# Side-chain requirements of a minibinder against KhpA

The site on the actinomycete RNA-binding protein KhpA poses a mixed chemical problem. Its helices expose small, mostly nonpolar residues, bordered by histidine, lysine and arginine. A binder must cover the nonpolar surface while accommodating polar groups that are costly to remove from water.

Target sequence: MLSAALEHVVKGIVDEPDEVRIDESTGPRGDVLEVHVAEGDRGRVIGRGGRTAKALRTVVSALANGRRVRVDVADD

Starting 87-residue minibinder: SEEEEEELKEKVKKLIKAALKYGDKDDAVFALLVFNPDFPVEKYRELGLFKDEELIEKAKKTQKYYKKNPKEYKKLLKEVFGIELEQ

Modelled complex:
Amino acid sequence: MLSAALEHVVKGIVDEPDEVRIDESTGPRGDVLEVHVAEGDRGRVIGRGGRTAKALRTVVSALANGRRVRVDVADD
Amino acid sequence: SEEEEEELKEKVKKLIKAALKYGDKDDAVFALLVFNPDFPVEKYRELGLFKDEELIEKAKKTQKYYKKNPKEYKKLLKEVFGIELEQ
């Protein structure tokens, strides 16, 4: 559910939606969703001052219903 | 159907309320727009309900994507909100 929601939002933002991939893992502080996009799209997902990434984290947190979930944008 | 549309409105309203717990008003407007492609963003701009135009333009791009890809939107509603839209 959360990875599907994040994937759909990110696909709408980027220029290469077919390159979007969400890797889900479990860490010591809870689940982690790692966002992979084409190199040219990474800045679009982060946004100036990380503003877009903040909005993505808010969407995920709102859907997580109190669950601790991190959202990271990968350095590929 | 109108029943499915009302269900979507209720679920998105709950999402917005939750979004305000974790983010600011612009984050909540972003959440609304990306999950409701028919929502008229220009009305909210005229009312001054958000400040970050760059963020909202990205939400508009997401709305446009799903308008052009109705099968993906239907799948999104099912996977995220458990809503099954009829054709």

All structures and outcomes here are computed predictions, with no binding measured. Each variant carries changes chosen by a script and is compared with the parent sequence, the best design up to that point. Changes carry forward only where stated.

## 1. Ala19Gln + Ala31Phe

Ala19Gln + Ala31Phe is predicted to bind far worse than the starting design. Binder Ala19 originally grazes target Thr58 and Ala62, and binder Ala31 grazes target Val59. The variant cannot be placed reliably, so its contacts are unknown. Larger side chains may not fit here, but neither change can be singled out.

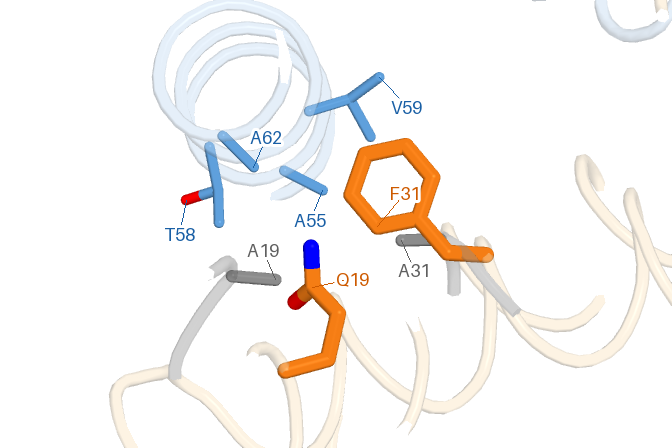
Ala19Gln + Ala31Phe, overlaid on the earlier pose near target Thr58, Val59 and Ala62, with old side chains gray, new ones orange and target residues blue. These views use one predicted model apiece and draw its polar contacts as dashes; the text goes by what most predictions agree on, which may be fewer bonds.

## 2. Phe35Ile

Phe35Ile scores far below the parent sequence. In the binder's second helix, Phe35 rests against target Val9 and Val59; with isoleucine, no dependable binding arrangement emerges. Both residues are hydrophobic, which suggests that the ring's reach or flat shape matters.

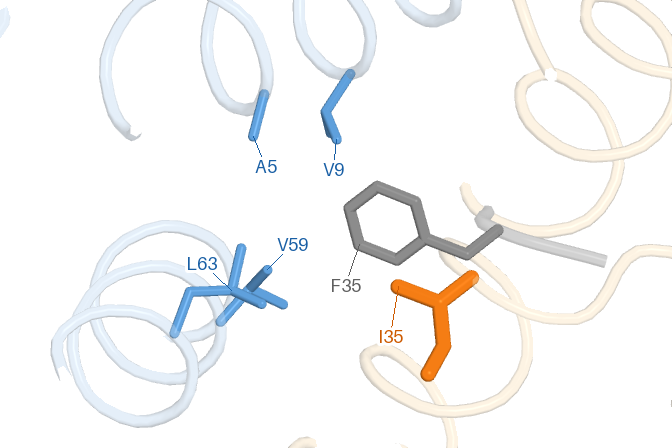
Phe35Ile beside target Ala5, Val9, Val59 and Leu63.

## 3. Lys58Asn

Lys58Asn is predicted to improve binding and joins the parent sequence. In the binder's fourth helix, asparagine preserves the contact with target Ile13 and the hydrogen bond to Thr52, but gives up lysine's bond to the target Arg44 backbone. Binder Lys61 also loses its contact with target Ile13 and its salt bridge to Asp15. These losses do not explain the gain, which may come from removing positive charge near target arginines.

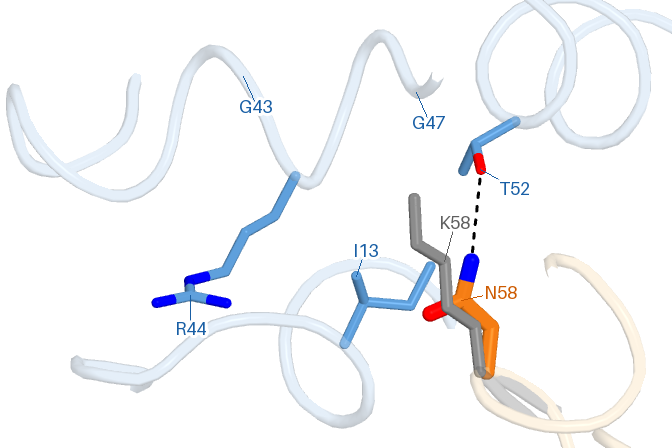
Lys58Asn among target Ile13, Arg44 and Thr52.

## 4. Gly23Ser + Asn58Thr

Gly23Ser + Asn58Thr comes out behind in the prediction. In a binder loop, Ser23 hydrogen-bonds to target Lys54 and meets target Thr58, which glycine only brushes. At binder position 58, threonine still touches target Ile13 but lacks the hydrogen bond to Thr52. That loss may outweigh the additions, although replacing glycine could also strain the loop.

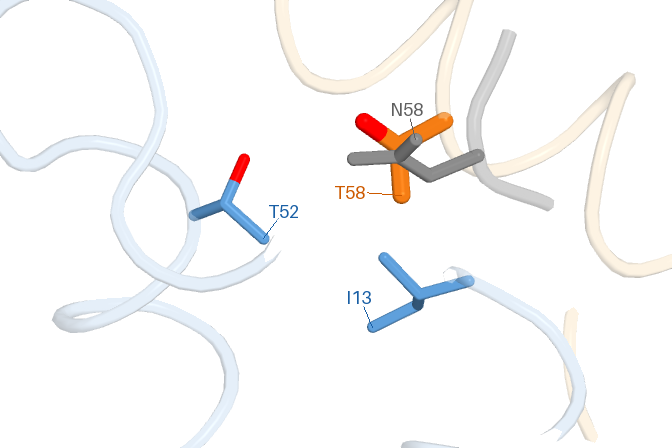
Asn58Thr with target Ile13 and Thr52.

## 5. Glu54Asn + Tyr65Trp

Glu54Asn + Tyr65Trp is predicted to impair binding severely. In the parent's fourth helix, Glu54 hydrogen-bonds to target Thr52 and the Arg48 backbone, while binder Tyr65 covers target Lys11, Gly12 and Pro17. The variant's placement is too uncertain to assign contacts. Asparagine may be too short, tryptophan too large, or both.

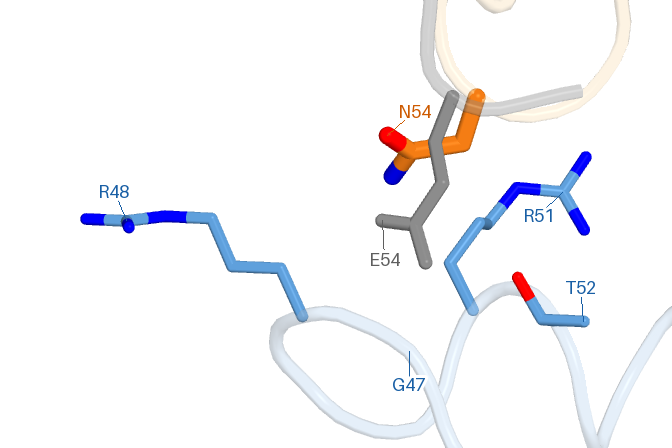
Glu54Asn, overlaid on the earlier pose near target Gly47, Arg48, Arg51 and Thr52.

## 6. Thr62Val + Tyr66Ser

Thr62Val + Tyr66Ser is predicted to bind better and becomes the parent sequence. In the binder's fourth helix, Val62 keeps threonine's contact with target Gly12 and adds Val9, plausibly because a methyl suits this nonpolar patch better than a hydroxyl. Serine retains a hydrogen bond to target His8, without tyrosine's packing or backbone bond. Binder Tyr65 and Glu72 gain interactions with that histidine, and binder Phe35 reaches target Leu63. Either change could account for the improvement.

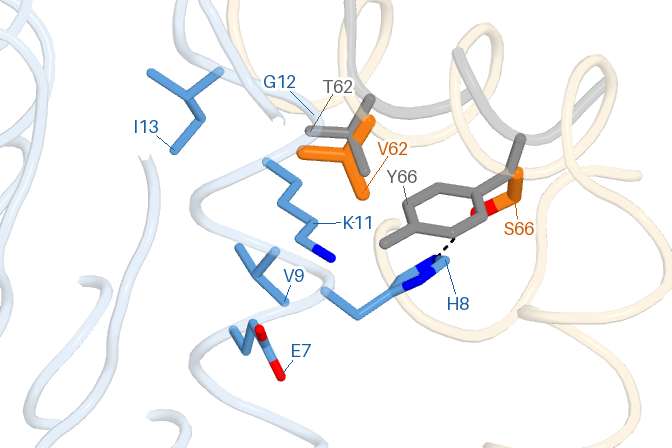
Thr62Val + Tyr66Ser facing target His8, Val9 and Gly12.

## 7. Asp24Ser + Ser66Trp

Together, Asp24Ser + Ser66Trp are predicted to be harmful. The binder's loop residue Asp24 forms salt bridges with target Arg51 and Lys54, whereas serine offers only a hydrogen bond to Arg51. Binder Trp66 lies against target His8 without the former hydrogen bond. Weaker polar pairing at either position could explain the decline.

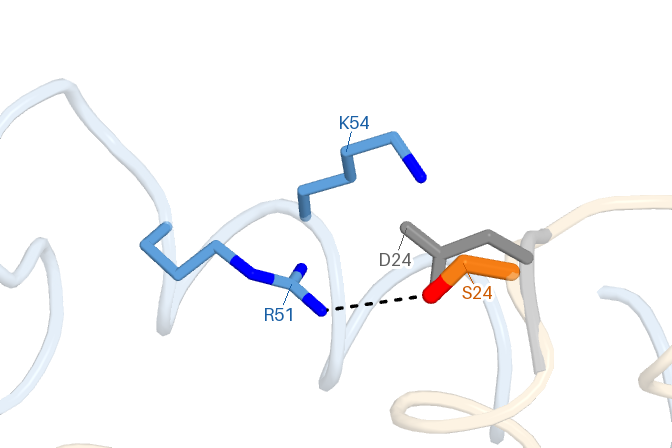
Asp24Ser near target Arg51 and Lys54.

## 8. Glu86Asn

Glu86Asn is predicted to be harmless but brings no gain, and is not retained. Neither side chain makes lasting contact with the target from this loop at the binder's C-terminus, consistent with its charge mattering little.

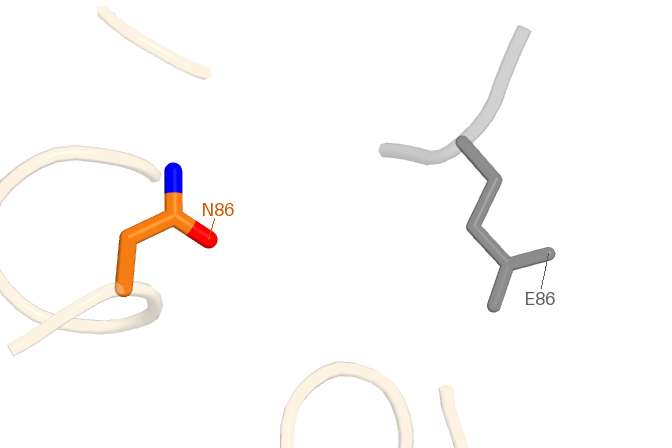
Glu86Asn, with the old binder overlaid on the new pose and no target residue close enough to draw.

## 9. Phe35Tyr + Glu79Arg

Phe35Tyr + Glu79Arg scores about level with the parent sequence, which stays in place. Tyrosine keeps the ring's contacts with target Ala5, Val9, Val59 and Leu63 and adds a hydrogen bond to the Ala5 backbone. Binder position 79, in the fifth helix, only skims target Met1 and Ala4 with either charge. The contrast with isoleucine supports a preference for an aromatic ring at binder position 35.

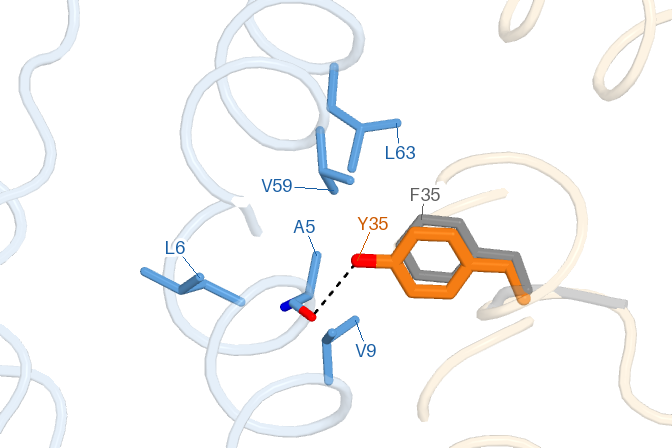
Phe35Tyr among target Ala5, Val9, Val59 and Leu63.

## 10. Asp26Leu + Val62Leu

With Asp26Leu + Val62Leu, the design comes out far behind in the prediction. Binder position 26, in the second helix, loses its marginal contact with target Arg51, and nearby binder Asp24 loses its salt bridges. Binder Leu62 touches target His8 and Val9 instead of Val9 and Gly12. Leucine may be too long to nestle against that glycine, but the disrupted charge pairing is also a plausible cause.

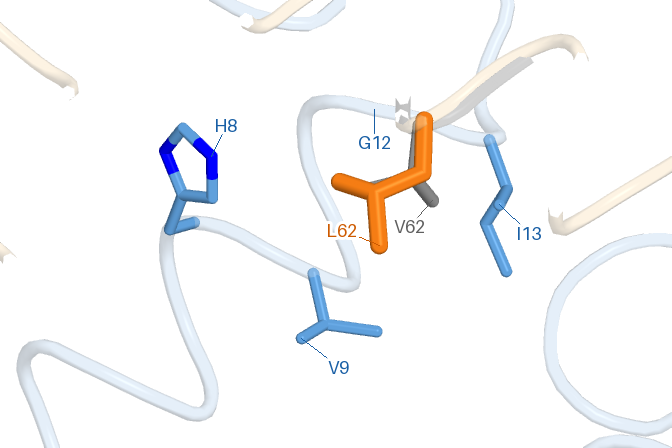
Val62Leu opposite target His8, Val9, Gly12 and Ile13.

## 11. Glu72Lys + Leu76Phe

Glu72Lys + Leu76Phe, both in the binder's fifth helix, is predicted to bind worse. Lysine forfeits glutamate's hydrogen bond to target His8, while phenylalanine keeps leucine's contacts with target Ala5 and His8 but not Ala4. Binder Phe35 also loses target Ala5 and Val9, so the new ring may disturb neighboring packing, though this pair cannot separate the two effects.

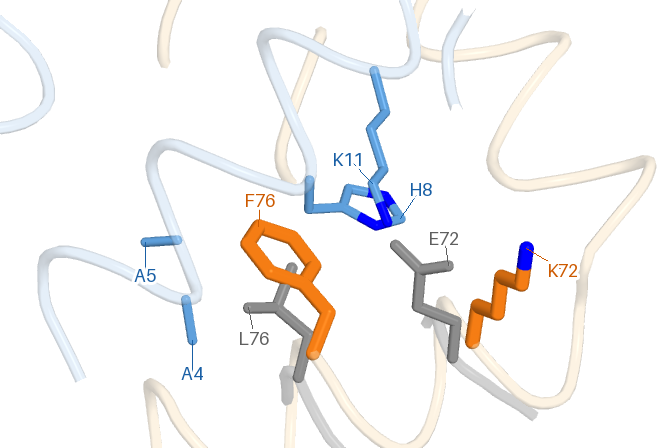
Glu72Lys + Leu76Phe alongside target Ala4, Ala5, His8 and Lys11.

## 12. Ser66Arg + Leu76Phe

Ser66Arg + Leu76Phe is predicted to be very harmful. Arginine scarcely reaches target His8, to which serine hydrogen-bonds. Binder Phe76 again lacks the contact with target Ala4, and binder Phe35 loses target Ala5, Val9 and Leu63. A new salt bridge from binder Glu72 to target Lys11 apparently cannot compensate. Extra bulk around the histidine may hold the helices apart.

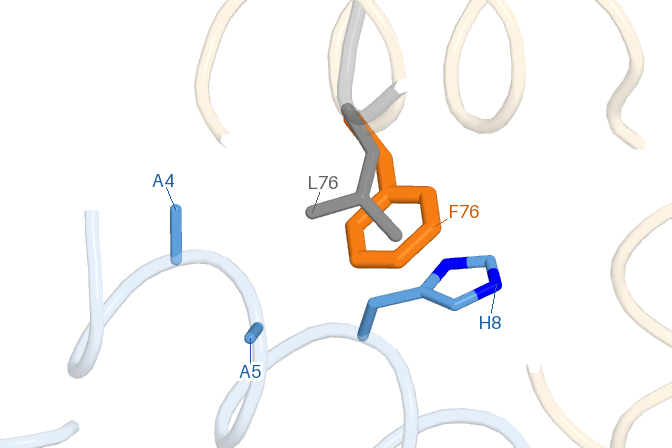
Leu76Phe beside target Ala4, Ala5 and His8.

## 13. Glu72Lys

Glu72Lys alone leaves predicted binding about unchanged and is not adopted. The hydrogen bond to target His8 disappears and the new positive charge sits near target Lys11, seemingly at little cost. By inference, the decline in variant 11 owes more to Leu76Phe, alone or in combination.

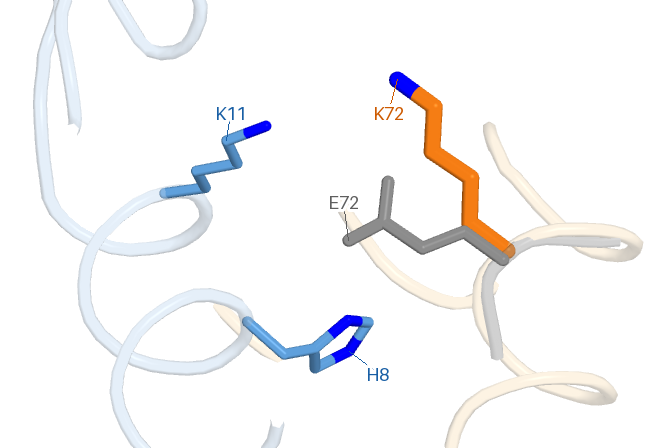
Glu72Lys near target His8 and Lys11.

## 14. Leu32Met + Leu77Ile

Leu32Met + Leu77Ile scores above the parent sequence, and both changes carry forward. These positions, in the binder's second and fifth helices, have no persistent target contact before or after. Elsewhere, binder Phe35 loses target Val9 and binder Tyr65 loses target Pro17, so the contacts do not explain the gain. Altered packing within the binder is one possibility.

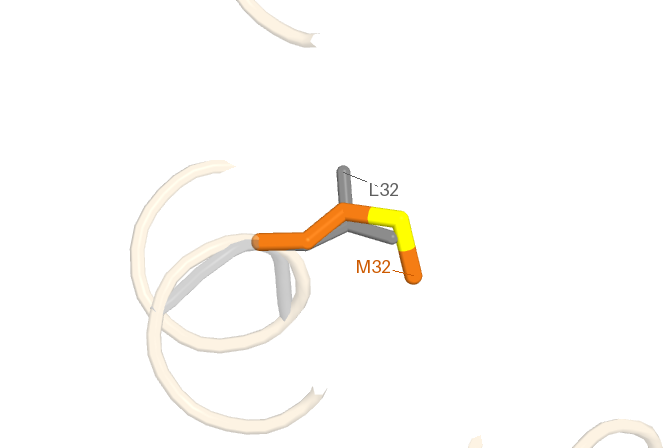
Leu32Met, with no target residue near enough to show.

## 15. Asp27Leu + Tyr73Lys

Asp27Leu + Tyr73Lys is predicted to impair binding. In the binder's second helix, leucine lies against target Arg51, Lys54, Ala55 and Thr58 but cannot reproduce aspartate's salt bridges to Arg51 and Lys54. Binder Asp24 also loses its bridge to target Lys54, and binder position 73, in the fifth helix, loses a faint contact with target His8. Nonpolar contact seems a poor substitute for charge pairing here, although Tyr73Lys may contribute.

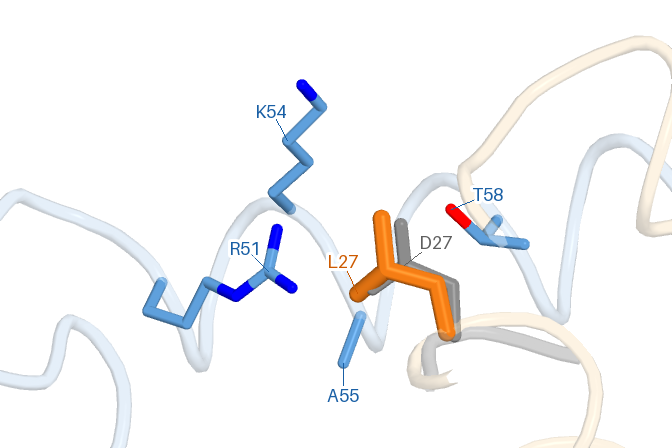
Asp27Leu against target Arg51, Lys54, Ala55 and Thr58.

## 16. Asp26Gly + Asp27Asn

Asp26Gly + Asp27Asn scores below the parent sequence. Binder Asn27 touches target Ala55 and Thr58, but neither it nor binder Asp24 forms salt bridges to target Arg51 and Lys54. Because asparagine resembles aspartate in size, lost charge is a likely cause. Glycine, which drops a slight contact with target Arg51, could also loosen the binder's helix.

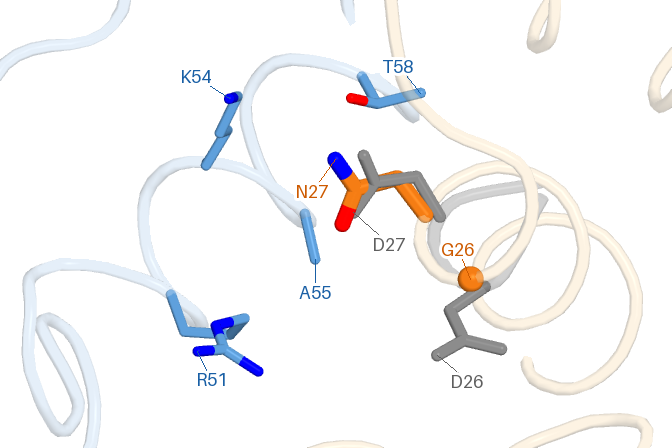
Asp26Gly + Asp27Asn near target Arg51, Lys54, Ala55 and Thr58.

## The final design and what the predictions favor

Variant 14 is the best overall and is predicted to bind far better than the start, with a confidently modelled interface. It carries Leu32Met + Lys58Asn + Thr62Val + Tyr66Ser + Leu77Ile.

Final sequence: SEEEEEELKEKVKKLIKAALKYGDKDDAVFAMLVFNPDFPVEKYRELGLFKDEELIENAKKVQKYSKKNPKEYKKLIKEVFGIELEQ

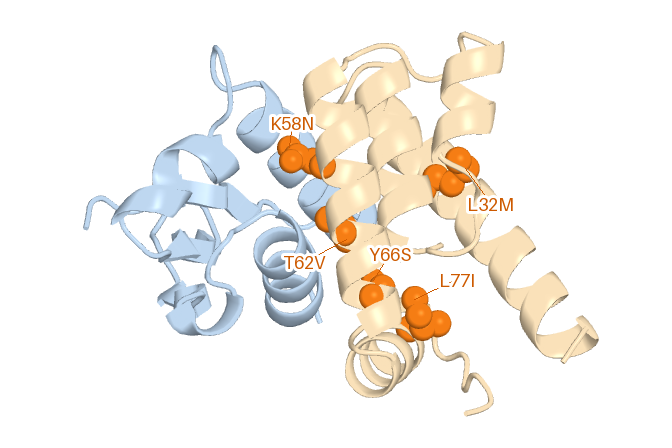
The final complex, with the target pale blue, the binder pale orange and side chains that differ from the start as orange spheres.

The predictions favor a hydrophobic center, where binder Phe30, Val34 and Phe35 together cover target Ala5, Val9, Ala55, Val59 and Leu63. Binder position 35 appears to need an aromatic ring, accepting tyrosine but not isoleucine. At the basic edge, binder Asp24, Asp27 and Asp52 pair with target Arg51, and the first two also with Lys54. Every variant that breaks the pairing at 24 or 27 falls behind, although each carries two changes.

Along the binder's fourth helix, the favored arrangement has Glu54 and a neutral Asn58 hydrogen-bonding to target Thr52. It also places a compact, nonpolar Val62 and the ring of Tyr65 over target Gly12, and a small, polar Ser66 beside target His8. Leucine is preferred to phenylalanine at binder position 76, while charge at 72, 79 and 86 seems to matter little.

The predictions argue against neutralizing the binder's acidic patch and, on the less direct evidence of paired changes, against adding bulk at binder positions 19, 31, 62, 66 and 76, where the target appears to leave little room.